Designing a minibinder against a TusA family sulfurtransferase

The target is a sulfurtransferase of the TusA family from Alphaproteobacteria. The site addressed here is a mostly helical surface with adjoining loops, and the binder is a helical minibinder of 80 residues.

Target sequence: METLDVRGLKCPLPVLKANKALRGMAPGAELLVLATDPAAEKDFPAFAEETGHGLVSLAKEDEVLRVVLRRREG

Starting binder sequence: QSPYERMQKLERRPVFRRQMREINALKRDIRRKGLSQADWLLRQIQNFIDYPVNHDLSDEELDDFADEFLKEVQDLHNAQ

A model of the two together, with the target as the first chain:
Amino acid sequence: METLDVRGLKCPLPVLKANKALRGMAPGAELLVLATDPAAEKDFPAFAEETGHGLVSLAKEDEVLRVVLRRREG
Amino acid sequence: QSPYERMQKLERRPVFRRQMREINALKRDIRRKGLSQADWLLRQIQNFIDYPVNHDLSDEELDDFADEFLKEVQDLHNAQ
């Protein structure tokens, strides 16, 4: 599983970088995103809905948001 | 402080005004080309403008943040 570390980056850089990473991945592949911006908890579900990528999981541990996204088909 | 008051303080900073000119040029190009991610990219540009209103960034930090933001948007726009 590929990991994207965007800790320390502010909205909207985390979703921009996630979009770019997912474009380079095969459909159905999963991306783990690590984020610390408080906005990310709202931004990643919105990102998945808007782009069609899957939101597999979203969990916060020790002020780090761990988002697993699934590259959409197509 | 209201979001309006925070935005007014930001708009007075020379680095923000310079970066906004670059941002507005990129917005025009995205609209003109009308590619598949255009609406999403325009929304991220608005989020960038709105979000830093709530941050207390130095001029150097704001300039660096805006430069990285513009690069990422340009890269996505070009990849369409």
């Amino acid at each position: 599983m590929e990991t994207l570390d965007v800790r320390g980056l502010k909205c909207p850089l985390p979703v921009l970088k996630a979009n770019k990473a997912l474009r380079g991945m095969a459909p159905g592949a999963e991306l783990l995103v690590l984020a610390t911006d408080p906005a990310a908890e709202k931004d990643f579900p919105a990102f998945a809905e808007e782009t069609g990528h899957g939101l597999v999981s979203l969990a916060k541990e020790d002020e780090v948001l761990r988002v697993v996204l699934r590259r959409r088909e197509g | 402080q209201s979001p309006y008051e925070r935005m007014q303080k930001l708009e007075r900073r020379p680095v923000f005004r310079r970066q906004m000119r670059e941002i507005n040029a990129l917005k025009r190009d995205i609209r003109r080309k009308g590619l598949s991610q255009a609406d999403w990219l325009l929304r991220q540009i608005q989020n960038f403008i709105d979000y830093p209103v709530n941050h207390d960034l130095s001029d150097e930090e704001l300039d660096d943040f805006a430069d990285e933001f513009l690069k990422e948007v340009q890269d996505l726009h070009n990849a369409q």

All structures and outcomes described here are computed predictions, and none has been verified by measurement.

On the target, the loop residues K10, C11 and P12 lead into a helix that presents the nonpolar L13, V15 and L16 and the polar K17, N19, K20 and R23. D37, P38, A39, F47, E50 and T51 complete the site. The starting binder meets this surface mainly with helix 3, which carries W40, R43, Q44 and F48, and helix 5, whose contacts run from F65 to A79. Each trial makes its replacements in the best design so far and is compared with it.

In trial 1, L57Y/E72Y is predicted to underperform the starting design by a wide margin. The binder's E72, on helix 5, lies against the target's L13 and L16 and forms salt bridges with K17 and K20, while its loop residue L57 only grazes the target's K10. The variant has no reliable placement on the target. Losing the negative charge beside two lysines is a plausible cause, though the two replacements cannot be separated.

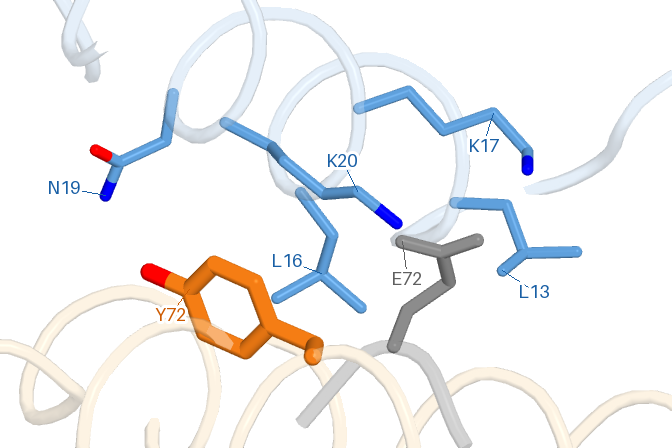
E72Y laid onto the earlier pose near target L13, L16, K17 and K20, with the old side chain gray, the new one orange and target residues blue. These views use one predicted model apiece and draw its polar contacts as dashes; the discussion ignores those that don't recur across predictions.

With W40F/F48W, in trial 2, the binder is expected to be much looser than the best design so far. Its W40 spans the target's V15, L16, N19, F47 and T51 and hydrogen bonds to E50, and its F48 rests on the target's P12. Phenylalanine cannot make that hydrogen bond, and tryptophan may be too bulky beside the proline. No dependable complex emerges to show which matters.

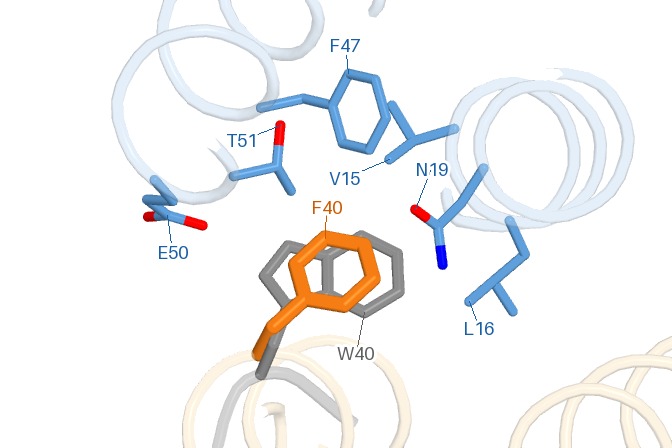
W40F among target V15, L16, N19, F47, E50 and T51.

Trial 3, Y51F/L76K, is computed to be strongly unfavorable for binding. The binder's loop residue Y51 contacts the target's K10 and C11, and L76 on helix 5 sits against the target's L16, N19 and K20. The variant's position is uncertain. A lysine at 76 would bring positive charge to an already positive patch, which looks more disruptive than removing the hydroxyl at 51.

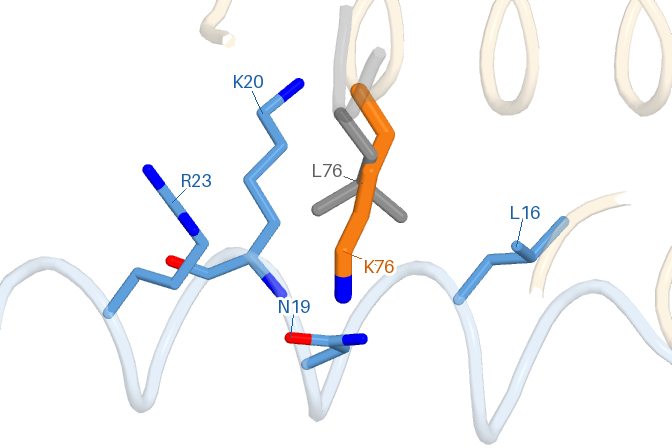
L76K superimposed on the earlier pose, with target L16, N19, K20 and R23.

Applied to this binder in trial 4, F69V/L70I is predicted to be beneficial for binding the target. Both positions are on helix 5. F69 touches the target's P12 and L16, whereas the smaller V69 touches P12 and L13, so valine may fit this nonpolar patch more easily. Position 70 has no lasting target contact before or after, but could contribute through the binder's own packing. Both replacements are carried forward.

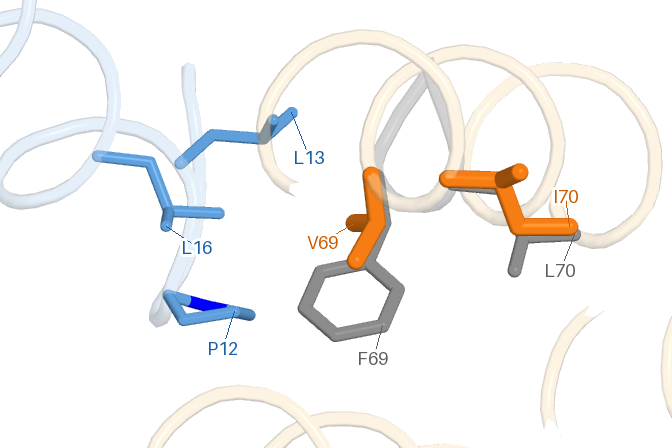
F69V/L70I with target P12, L13 and L16.

N47L/L76Y, in trial 5, seems to hurt predicted binding badly. In the best design so far, N47 on helix 3 touches the target's C11, and L76 adds a backbone hydrogen bond with the target's R23 to its earlier contacts. The variant finds no well-defined binding position. Tyrosine may crowd the space that leucine fills, although losing the polar side chain at 47 could also count.

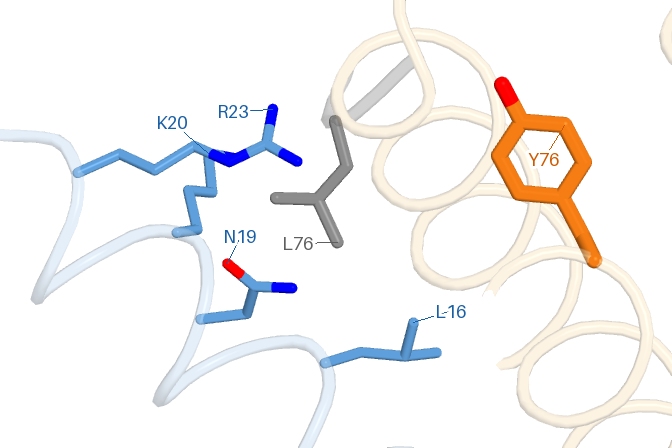
L76Y laid onto the earlier pose beside target L16, N19, K20 and R23.

Trial 6, L41F/E68V, is modelled as falling far short of the best design so far. The binder's L41, on helix 3, only brushes the target's L16. Its E68, on helix 5, leans on the target's L13 and pairs with K17. Valine gives up that charge and suits a helix less well, and phenylalanine adds bulk at 41. Either could explain why the variant cannot be placed with confidence.

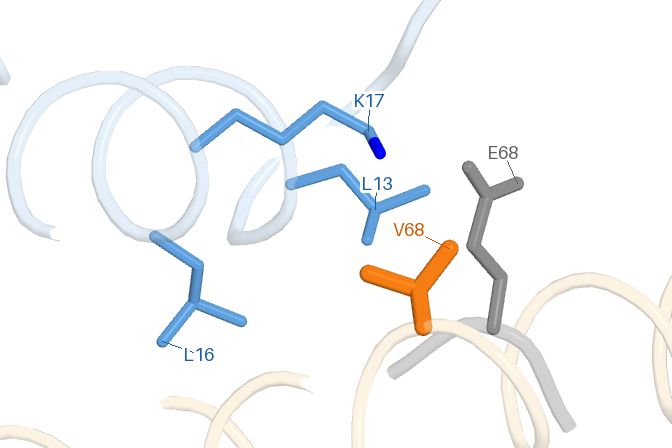
E68V overlaid on the earlier pose, with target L13, L16 and K17.

With F65M/V69M, in trial 7, the binder is predicted to hold far more loosely. Beforehand, its F65 contacts the target's K10 and L13, and its V69 contacts P12 and L13. The variant docks differently, with M65 against the target's L16, K17 and K20 and M69 against V15, L16 and N19. Two flexible methionines may lack the defined shapes that keep helix 5 near the target's loop.

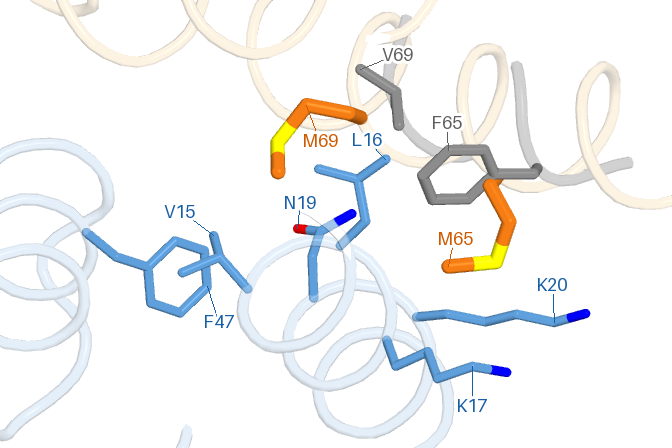
F65M/V69M, with the old binder laid onto the new pose, near target V15, L16, K17, N19 and K20.

F48M/F65V, in trial 8, is highly unfavorable for modelled binding. The binder's M48 keeps the contact with the target's P12 and adds L16, but V65 leaves the target's K10 and L13 and scarcely reaches L16. The binder shifts, bringing L57 onto the target's L13 and E72 into a salt bridge with R23. These gains apparently do not repay the losses, which include the hydrogen bond from binder W40 to target E50 and the contacts of binder N47 and Y51 with the target's loop.

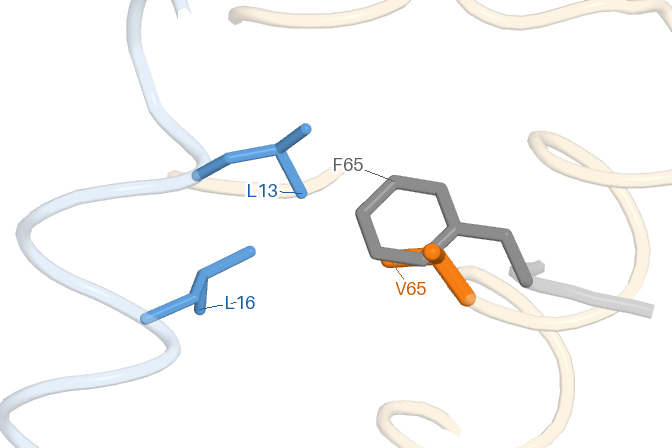
F65V near target L13 and L16, with the old binder superimposed on the new pose.

Applied in trial 9, V69I/L76Y is predicted to be very detrimental to binding. Both replacements enlarge helix 5 residues that already touch the target, V69 at P12 and L13, and L76 at L16, N19 and K20. No trustworthy arrangement results. L76Y has now fared poorly with two different partners, which casts suspicion on the tyrosine without clearing I69.

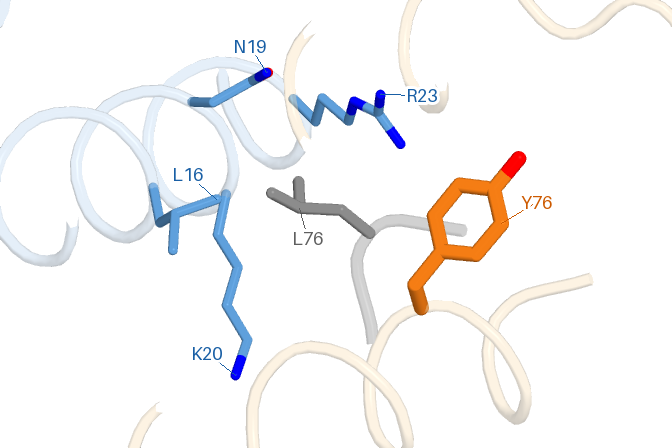
L76Y on the earlier pose, facing target L16, N19, K20 and R23.

In trial 10, E72D/A79Y appears in the calculation to hurt binding greatly, and the bound position is unresolved. Aspartate keeps the charge of the binder's E72 but is shorter, so it may not reach both K17 and K20 on the target. A79, near the end of helix 5, makes only glancing contact with the target's R23, and a tyrosine there could also be responsible.

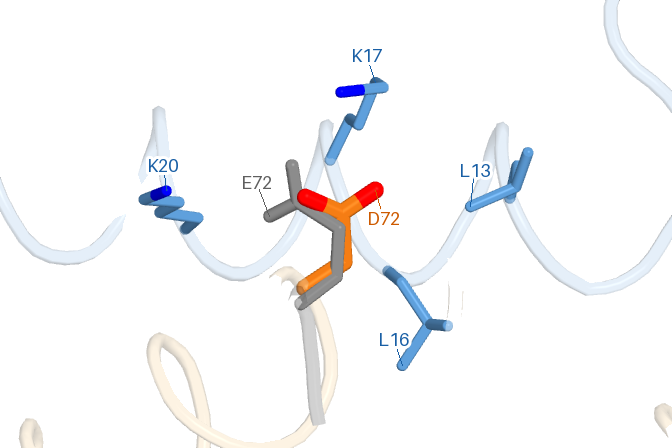
E72D laid onto the earlier pose, with target L13, L16, K17 and K20.

Trial 11, Y51D/D75Y, is expected to underperform the best design so far by a long way. The binder's Y51 lies along the target's K10, and D75 on helix 5 forms a salt bridge with the target's K20. Aspartate could in principle pair with K10, but no reliable complex supports this. The loss of ring packing at 51, of charge at 75, or of both is the likely cost.

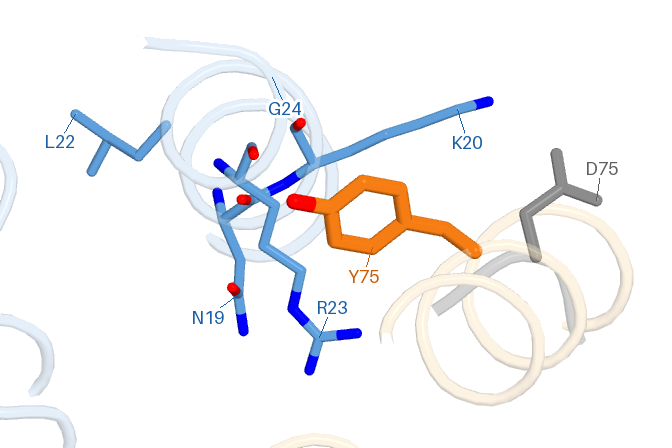
D75Y overlaid on the earlier pose near target N19, K20 and R23.

With Q37Y/F48E, in trial 12, computed binding is much looser. The binder's loop residue Q37 hydrogen bonds to the target's N19 and R23, and its F48 covers the target's P12. The variant has no settled placement. Tyrosine probably cannot reproduce the amide's hydrogen bonds, and glutamate would set a charge against a nonpolar proline ring.

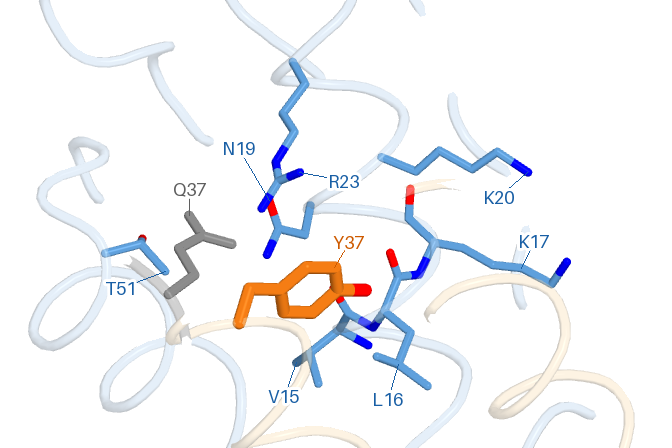
Q37Y superimposed on the earlier pose, with target residues including L16, N19, K20 and R23.

Trial 13, P3A/F65H, is predicted to be favorable for binding. The binder's H65 keeps phenylalanine's contacts with the target's K10 and L13 and adds a hydrogen bond to the backbone of C11. Nearby, binder Y51 moves from the target's K10 to C11 and D37, hydrogen bonding to D37, while binder N47 leaves C11. A ring with a polar nitrogen seems well suited to a loop with available backbone groups. Position 3, on helix 1, has no steady contact with the target, though an indirect contribution is possible. Both replacements are carried forward, joining F69V/L70I.

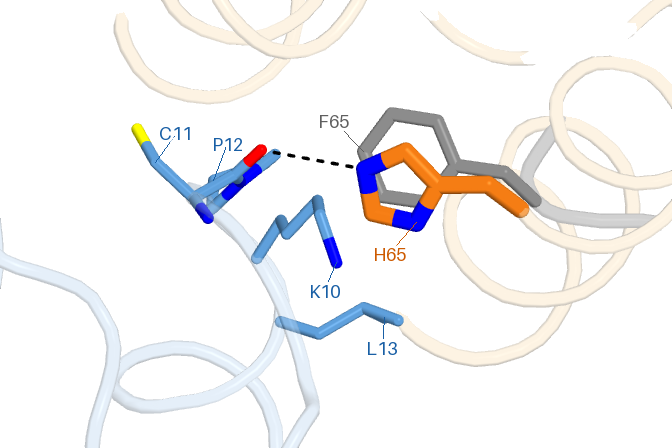
F65H beside target K10, C11, P12 and L13.

Applied to this updated binder in trial 14, E68Y/Q80W is predicted to be strongly detrimental. Y68 still touches the target's L13 but loses the salt bridge with K17, and the terminal W80, like the glutamine before it, hardly meets the target's R23. Binder W40 and Y51 gain contacts with the target's T51 and K10 respectively, but the hydrogen bonds from Q37 to target N19 and from Y51 to target D37 disappear. The extra aromatic surface seems a poor exchange for these polar interactions.

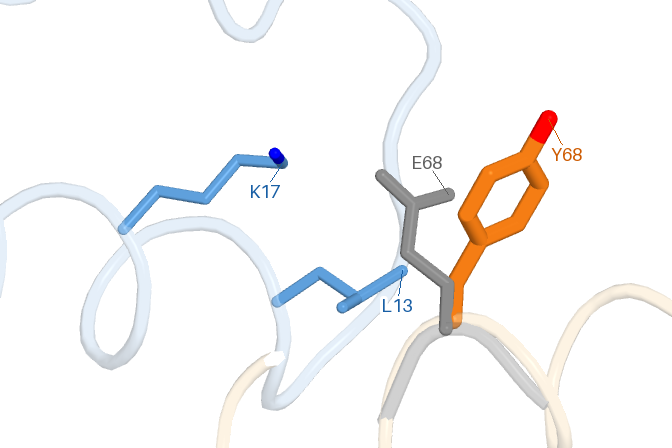
E68Y with target L13 and K17.

Q44Y/L76Y, in trial 15, seems to hurt modelled binding severely. The binder's Q44, on helix 3, fits against the target's P12 and L16 in the middle of the interface, and its L76 now lies against L16, N19, K20 and R23. Larger rings at these positions could hold the surfaces apart. As in the earlier variants containing L76Y, no convincing complex is found.

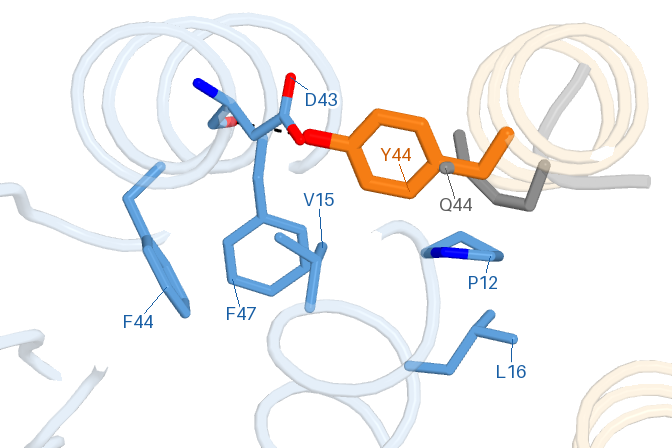
Q44Y near target residues including P12, V15, L16 and F47.

In trial 16, Y51L/E68W is computed to trail the best design so far by a large margin. The binder's L51 touches only the target's K10, giving up tyrosine's contacts with C11, D37 and A39 and its hydrogen bond. W68 lies on the target's L16, K17 and K20, with no salt bridge. The binder shifts so that V69 reaches the target's L16, W40 loses it, and Q37 loses its hydrogen bonds to N19 and R23. The disturbance thus appears to spread well beyond the replaced residues.

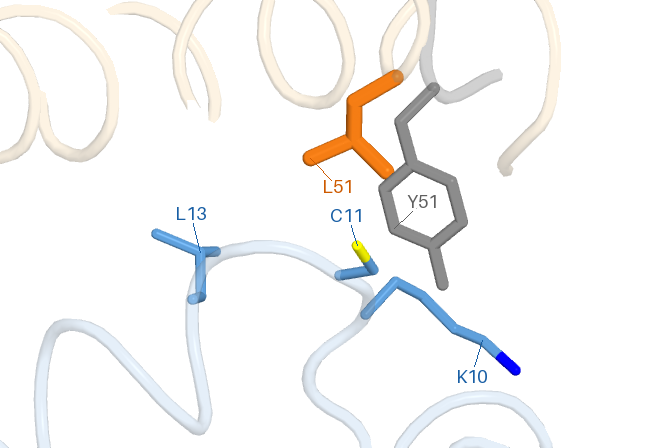
Y51L near target K10, C11 and L13, with the old binder laid onto the new pose.

With D29E/W40F, in trial 17, predicted binding is on par with the best design so far, so the pair is not kept. Position 29, on helix 2, has no lasting target contact. F40 contacts the target's N19, F47 and T51, but lacks tryptophan's contacts with V15, L16 and E50, including the hydrogen bond. Its neighbors may compensate, as binder R43 now packs against target E50 and binder Q44 against target V15. This tolerance points toward F48W as the problem in trial 2, although the surrounding design has changed since then.

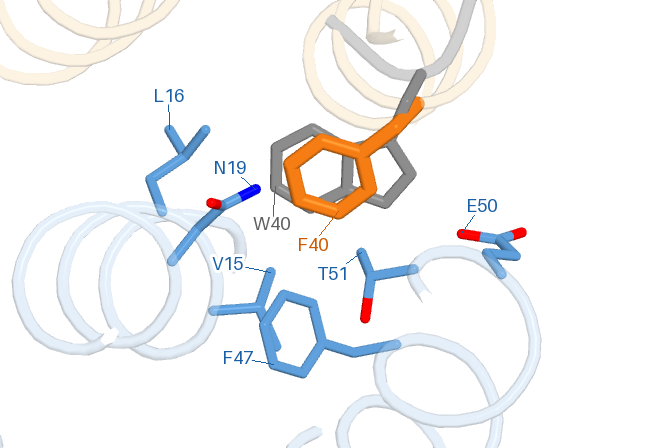
W40F facing target V15, L16, N19, F47, E50 and T51.

Trial 18, N54H/H65F, is expected to be very unfavorable for binding. In the best design so far, N54 on helix 4 and H65 both hydrogen bond to the backbone of the target's C11. Replacing both leaves the binder without a reliable position. Earlier designs dock with F65, so the return to phenylalanine is probably not the whole explanation, and the larger histidine at 54 may fit poorly.

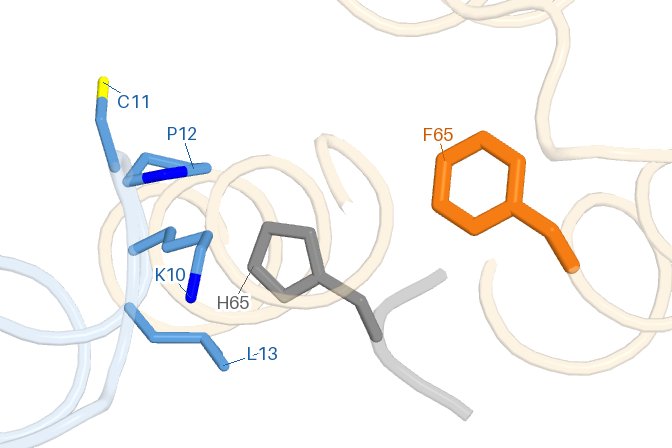
H65F overlaid on the earlier pose, with target K10, C11, P12 and L13.

Applied in trial 19, E68D/L76A is predicted to be neutral for binding, and it is not carried forward. The binder's D68 stays on the target's L13 but loses the salt bridge with K17, and A76 only skims the target's N19 and R23. Binder E72 and A79 gain contacts with target L13 and R23 respectively, while binder Y51, N54 and L57 lose contacts with the target's loops. The contacts do not readily explain why so many losses cost so little. They do suggest that neither the salt bridge at 68 nor leucine at 76 is essential.

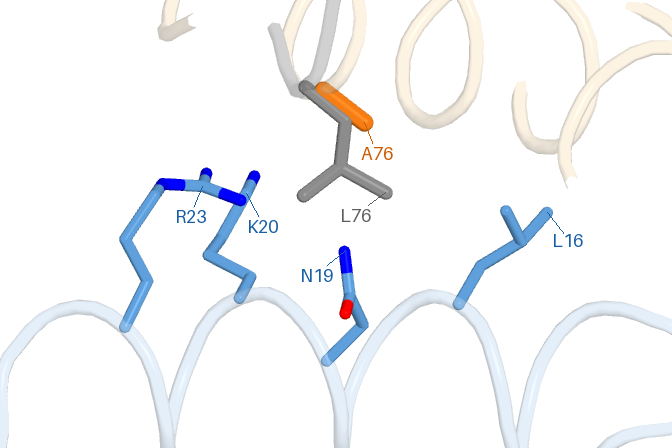
L76A with target L16, N19, K20 and R23.

The best design overall is the one from trial 13, which carries P3A/F65H/F69V/L70I. It is predicted to bind far better than the starting design, and its interface is modelled with confidence.

Final binder sequence: QSAYERMQKLERRPVFRRQMREINALKRDIRRKGLSQADWLLRQIQNFIDYPVNHDLSDEELDDHADEVIKEVQDLHNAQ

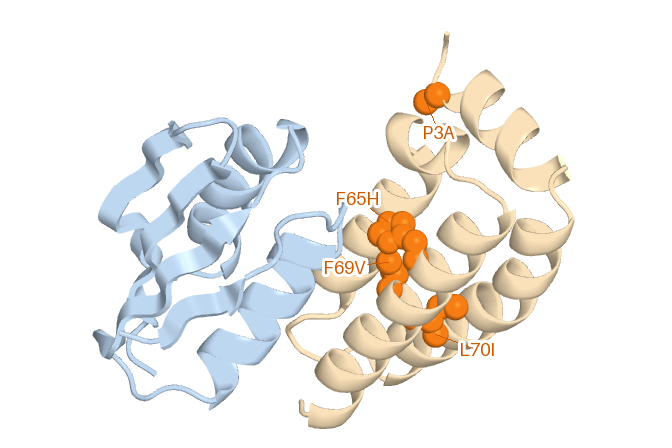
The whole final complex, with the target pale blue, the binder pale orange and the side chains that differ from the start shown as orange spheres.

The predictions favor a binder that covers the target's nonpolar P12, L13, V15 and L16 without crowding them. Binder W40, Q44, F48, V69, V73 and L76 do this work. An aromatic residue suits position 40, where phenylalanine can stand in for tryptophan in at least one setting. Phenylalanine is favored at 48, compact valine at 69, and leucine at 76, with alanine tolerated there. Because every trial changes two residues, these preferences for single positions are inferences.

Around that center, the predictions favor matched polar groups. Binder H65 and N54 hydrogen bond to the backbone of the target's C11, binder Y51 to target D37, and binder Q37 to target N19 and R23. The binder's acidic E68, E72 and D75 face the target's K17 and K20, with aspartate tolerated at 68, and its R43 pairs with the target's E50. The changes to avoid are those found in the poorly predicted variants, notably tyrosine or lysine at 76, aromatic or nonpolar residues in place of those acids, loss of the ring at 48, 51 or 65, and extra bulk where the surfaces already meet.